The target is a DUF3224 domain-containing protein from Chloroflexota. Its binding site lies mostly on beta strands, where hydrophobic side chains sit among threonines and many acidic residues.

Target sequence: MQALSVNFADVIVDRQSFLDGSRVFTIEAEDQPSLGWRLMFTFRWPVTSEDVDEGDLTLVVPDGGEIYGTLAGGTAAEITDELGESTAARFDLDFAVSGGDGPYERVSGRLRVTGTIAGEGAGTGGSLEGEGALMTVEMWLEEAPDLSRFRPTAAIPTGQPPPETDATARRHPESSEPEPHA

The starting binder, a 73-residue miniprotein: MKLRVYISKKGGRANVFIYKVEDGVEKLWRFIYVPEGRSVEKYLRRYVKEDDDVEIFMYSNGEWVKVPYDALR

All structures and binding outcomes here come from computation, not measurement. Each design makes one or more swaps in the template, the best binder so far.

## Design 1: Position 13

What comes of swapping arginine 13 to glutamate? This arginine, on the binder's second strand, rests against target Ile12.

Result: The swap is expected to hurt and is dropped. Glu13 lies near target Glu28, and the two negative charges probably repel.

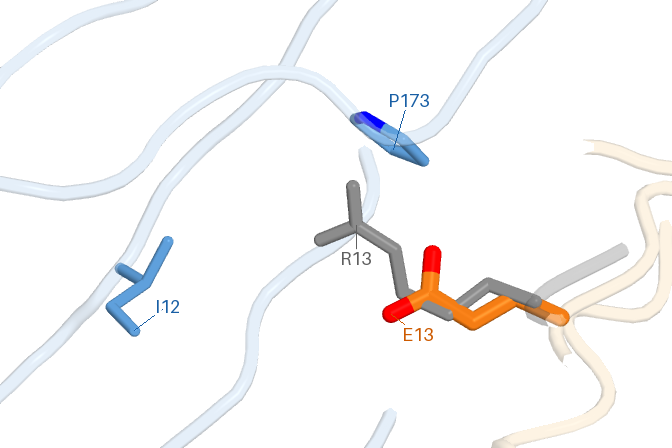
Arginine 13 to glutamate, with the old side chain gray, the new one orange, and target Ile12 and Pro173 blue. Throughout, dashed lines are the polar contacts of just the one model drawn; only those that persist from model to model count as bonds in the text.

## Design 2: Position 31

On the binder's third strand, Phe31 touches target Val24 and Thr42 and makes a backbone hydrogen bond to the latter. What does swapping phenylalanine 31 to alanine do?

Result: This design is predicted to bind more tightly and becomes the template. Ala31 keeps the bond and adds a backbone-to-backbone one with target Glu54, while binder Phe17 reaches target Val24. A smaller side chain may let the strand settle closer.

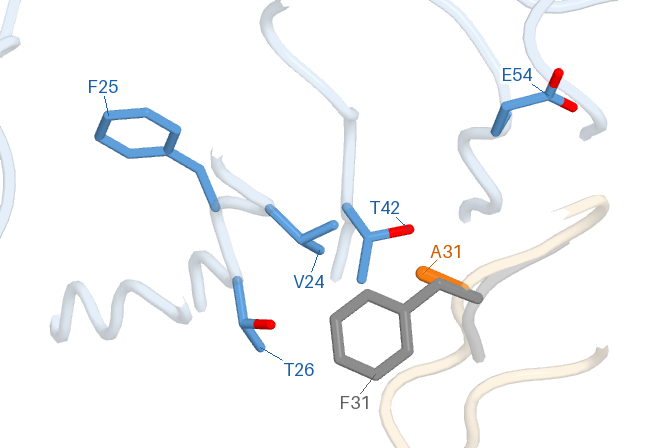
Phenylalanine 31 to alanine, beside target Val24, Thr42 and Glu54.

## Design 3: Position 33

Farther along that strand, binder Tyr33 contacts target Thr26, Glu28 and Met40, hydrogen bonding to the glutamate. How does tyrosine 33 to leucine fare?

Result: Leucine is expected to help and is kept. It loses the hydrogen bond but retains those neighbors and adds target Ile27. Elsewhere, binder Lys10 gains a salt bridge to target Asp14. A compact hydrophobic side chain seems to fit this patch better than the ring.

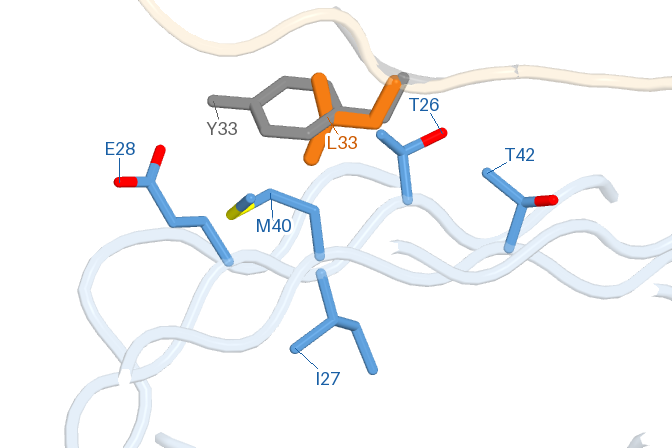
Tyrosine 33 to leucine, among target Thr26, Ile27, Glu28 and Met40.

## Design 4: Position 8

What about serine 8 to isoleucine, at a position on the binder's first strand with no lasting target contact?

Result: Predicted binding is about the same, so the template stays. Ile8 only grazes target Gln16, probably burying too little surface to matter.

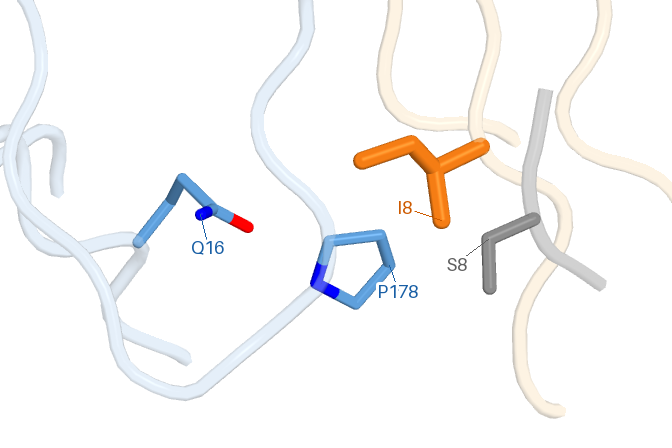
Serine 8 to isoleucine, with target Gln16 and Pro178.

## Design 5: Positions 15, 33 and 46

What follows from combining asparagine 15 to alanine, leucine 33 to asparagine and arginine 46 to glutamine? Binder Asn15 brushes target Asp14 and Thr26, and binder Leu33 covers the patch around target Met40. From the binder's helix, Arg46 forms a salt bridge with target Asp56 and also contacts target Tyr68 and Ser98.

Result: The design is predicted to bind far more weakly and is discarded. No reliable bound arrangement emerges. Losing hydrophobic packing and a salt bridge is a plausible cause, but the swaps cannot be judged separately.

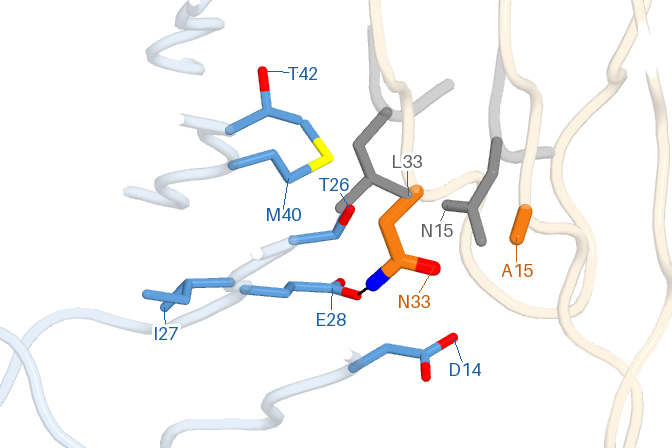
Leucine 33 to asparagine and asparagine 15 to alanine, with target Asp14, Thr26, Glu28 and Met40.

## Design 6: Position 17

On the binder's second strand, Phe17 lies against target Gln16, Phe18 and Val24. What is the effect of phenylalanine 17 to tyrosine?

Result: The added hydroxyl is expected to make little difference, and the template is unchanged. Of those partners, Tyr17 keeps only target Phe18. Preserving that aromatic contact may be enough.

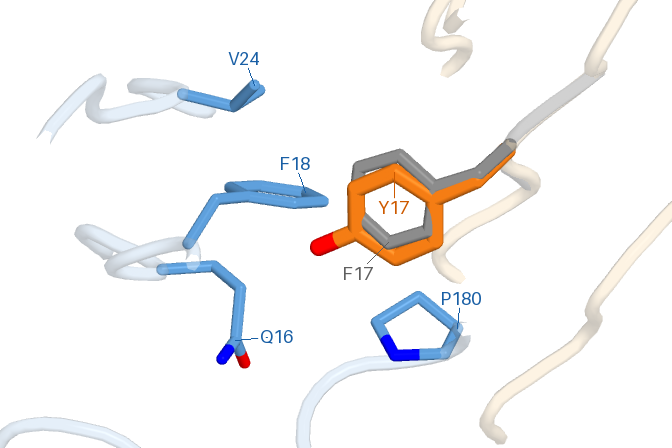
Phenylalanine 17 to tyrosine, near target Gln16, Phe18 and Val24.

## Design 7: Positions 17 and 43

How do phenylalanine 17 to aspartate and tyrosine 43 to asparagine fare together? Binder Phe17 sits on the patch around target Phe18. Tyr43, on the binder's helix, touches target Thr58 and hydrogen bonds to target Glu66.

Result: The pair is expected to hurt greatly and is not kept. Asp17 scarcely reaches target Gln16, and Asn43 only skims target Thr58 and Tyr68. Short polar side chains probably cannot replace the rings' packing, though each swap's share is unknown.

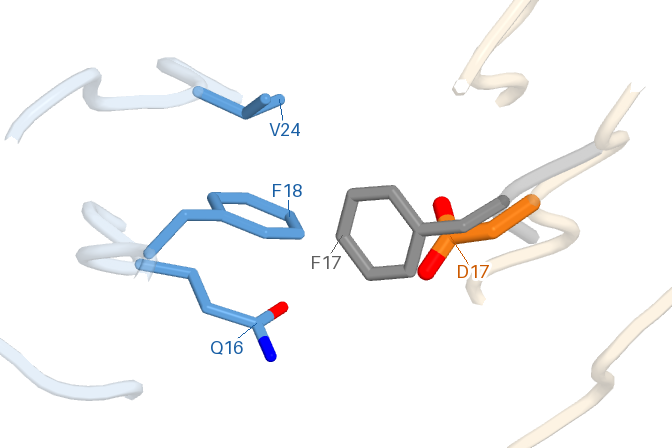
Phenylalanine 17 to aspartate, near target Gln16, Phe18 and Val24.

## Design 8: Positions 10, 31 and 47

What happens with lysine 10 to serine, alanine 31 to arginine and tyrosine 47 to histidine? In the template, Lys10 pairs with target Asp14, Ala31 bonds through its backbone to target Thr42 and Glu54, and the helix's Tyr47 hydrogen bonds to target Asp56 and Thr70.

Result: Far weaker binding is predicted, and the template stands. The binder cannot be placed with confidence. Arginine may crowd the strand while the other swaps remove polar contacts, but no single cause is isolated.

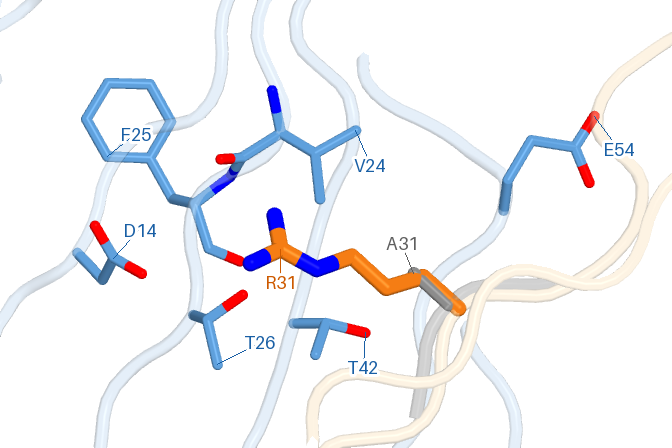
Alanine 31 to arginine, laid onto the earlier design's pose, with target Val24, Thr42 and Glu54.

## Design 9: Position 7

Ile7, on the binder's first strand, has no stable target partner. What does isoleucine 7 to valine change?

Result: Predicted binding holds level, and the swap is left behind. Valine also stays clear of the target, which may explain why trimming one carbon matters little.

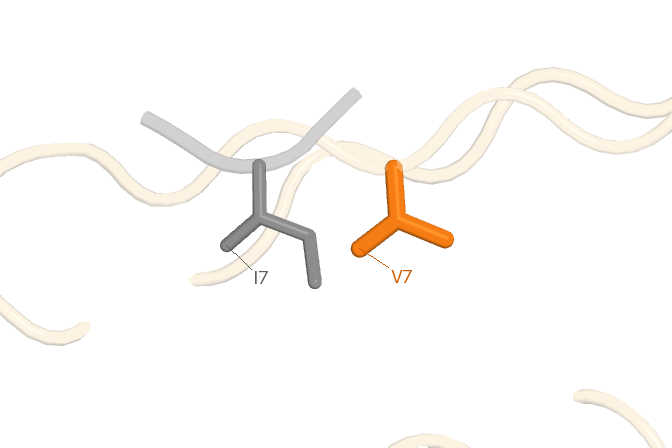
Isoleucine 7 to valine, with no target residue close enough to draw.

## Design 10: Position 70

How does aspartate 70 to glutamate fare, at a binder loop position that makes no persistent target contact?

Result: It is expected neither to help nor to hurt, so the template remains. Glutamate carries the same charge and likewise finds no partner.

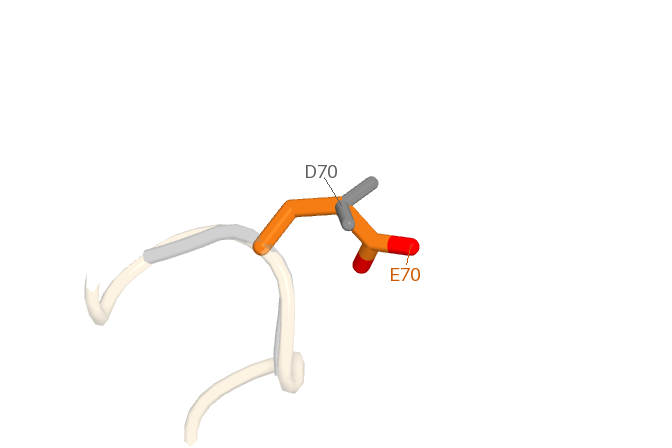
Aspartate 70 to glutamate, with the old binder laid onto the new pose and no target residue near enough to draw.

## Design 11: Position 19

Tyr19, on the binder's second strand, just brushes target Phe18. What comes of tyrosine 19 to phenylalanine?

Result: The design is predicted to bind about as tightly as the template and does not replace it. Phe19 packs against target Phe18 and Pro180, but these contacts bring no clear advantage.

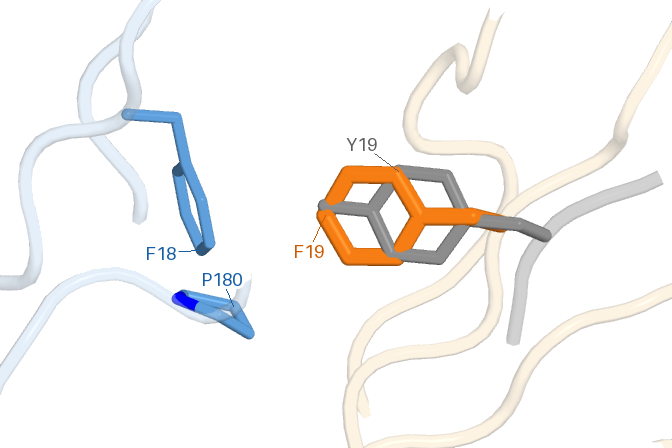
Tyrosine 19 to phenylalanine, beside target Phe18 and Pro180.

## Design 12: Positions 19 and 29

What if tyrosine 19 to phenylalanine comes with tryptophan 29 to valine? Binder Tyr19 lightly touches target Phe18, and Trp29, on the binder's third strand, grazes target Glu54.

Result: Together they are expected to help, and both enter the template. Phe19 rests on target Phe18, while Val29 still only grazes target Glu54. Binder Arg30 gains a hydrogen bond to the backbone of target Gly55, and the helix adds packing against target Tyr68 and Asp101. Since Phe19 alone is neutral, valine appears to tip the balance, by itself or with Phe19, perhaps by letting neighbors settle.

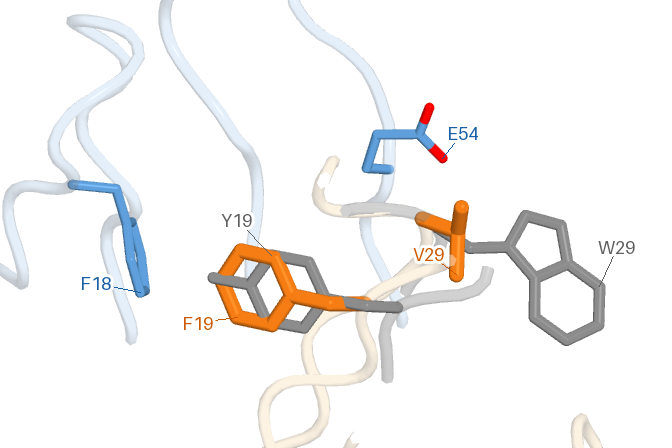
Tyrosine 19 to phenylalanine and tryptophan 29 to valine, with target Phe18 and Glu54.

## Design 13: Positions 35 and 42

Pro35, in a binder loop, leans on target Met40, and Lys42, on the binder's helix, forms salt bridges with target Glu66 and Asp101. What do proline 35 to tyrosine and lysine 42 to leucine do?

Result: This design is predicted to bind much more weakly and is set aside. It yields no dependable model of the complex. Leucine cannot pair with the acids, and tyrosine may distort the loop; either or both could be responsible.

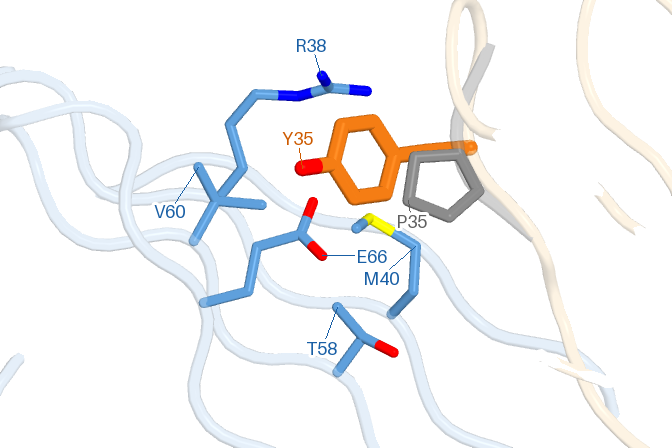
Proline 35 to tyrosine, laid onto the earlier design's pose, with target Arg38, Met40 and Glu66.

## Design 14: Positions 17, 41 and 70

How does the binder respond to phenylalanine 17 to tyrosine, glutamate 41 to aspartate and aspartate 70 to glutamate? Its Phe17 touches target Gln16, Phe18 and Val24, whereas its helix residue Glu41 and loop residue Asp70 lack regular target contacts.

Result: Tighter binding is predicted, and all three swaps carry forward. Tyr17 keeps the same partners, and neither acid engages the target. Binder Asn15 gains a hydrogen bond to target Asp14, and binder Tyr47 packs against target Thr70. The swaps at 17 and 70 are each neutral on an earlier template, and Asp41 is untested alone. Their own contacts do not explain the gain.

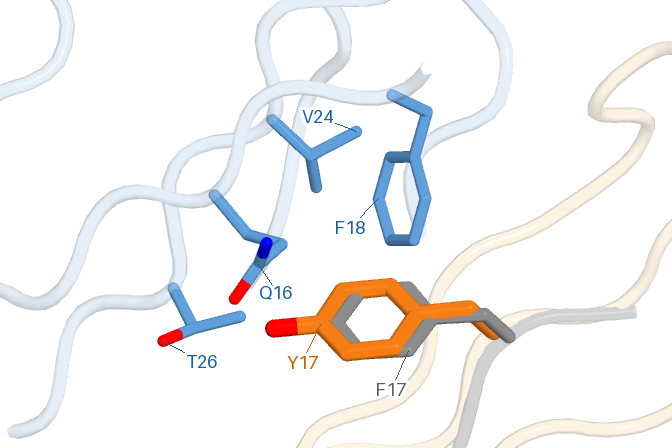
Phenylalanine 17 to tyrosine, among target Gln16, Phe18, Val24 and Thr26.

## Design 15: Position 38

The binder's Arg38 reaches from a loop to form a salt bridge with target Glu66. What follows from arginine 38 to isoleucine?

Result: The swap is expected to hurt badly and is rejected. Ile38 has no lasting target contact, and the backbone bond between binder Ala31 and target Glu54 disappears. Arginine's reach and charge probably help anchor the binder.

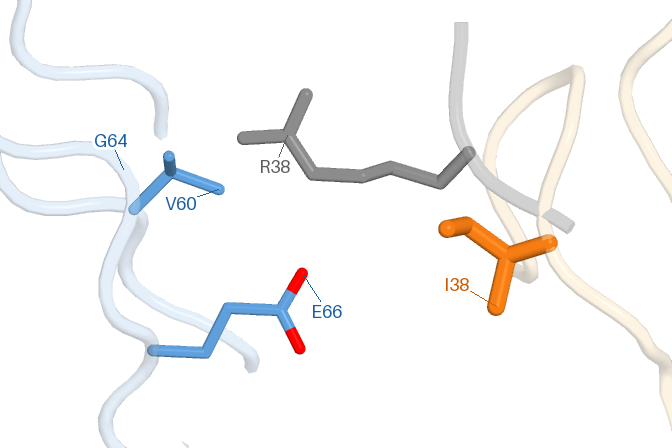
Arginine 38 to isoleucine, near target Val60, Gly64 and Glu66.

## Design 16: Position 43

On the template's helix, Tyr43 hydrogen bonds to target Glu66 and lies against target Tyr68. How does tyrosine 43 to leucine fare?

Result: Much weaker binding is predicted, so tyrosine stays. No trustworthy placement of the binder is found. Leucine, like the earlier asparagine, lacks both ring and hydroxyl, suggesting that this position needs aromatic packing, a long-reaching hydrogen bond donor, or both.

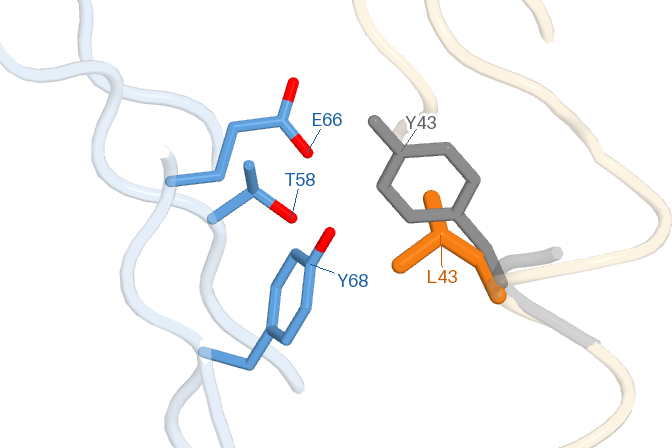
Tyrosine 43 to leucine, laid onto the earlier design's pose, with target Thr58, Glu66 and Tyr68.

## What the predictions favor

Design 14 is the best overall and is predicted to bind far more tightly than the start. It carries Tyr17, Phe19, Val29, Ala31, Leu33, Asp41 and Glu70.

Final sequence: MKLRVYISKKGGRANVYIFKVEDGVEKLVRAILVPEGRSVDKYLRRYVKEDDDVEIFMYSNGEWVKVPYEALR

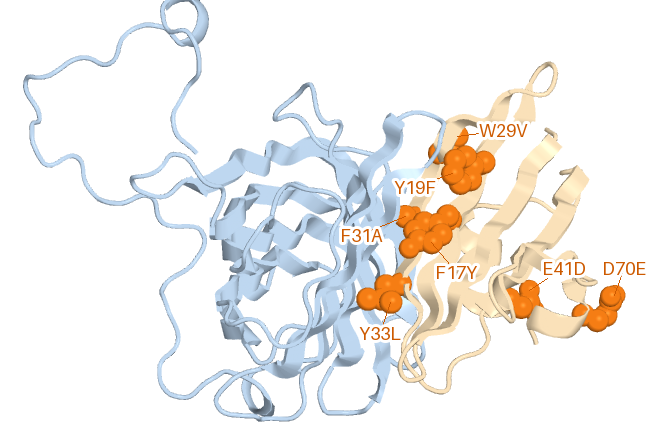
The final complex, with the target pale blue, the binder pale orange and side chains that differ from the start as orange spheres.

On the binder's strands, the predictions favor a close fit. That means aromatic rings at 17 and 19 against target Phe18, a small residue at 31 whose backbone can bond to target Thr42 and Glu54, and leucine at 33 beside target Thr26 and Met40. Alongside binder Phe19, valine is preferred to tryptophan at 29.

On the binder's loop and helix, they favor positive charges and tyrosines facing the target's acids. Binder Arg38 and Tyr43, both meeting target Glu66, have the clearest support. Binder Lys42, near target Glu66 and Asp101, and binder Arg46 and Tyr47, near target Asp56, also look worth keeping, though they are tested only in combinations.

The predictions argue against an acid at binder position 13, losing the arginine at 38, or replacing the tyrosine at 43 with leucine. With less certainty, they also disfavor bulk at 31 or 35 and short polar side chains at 17 or 33.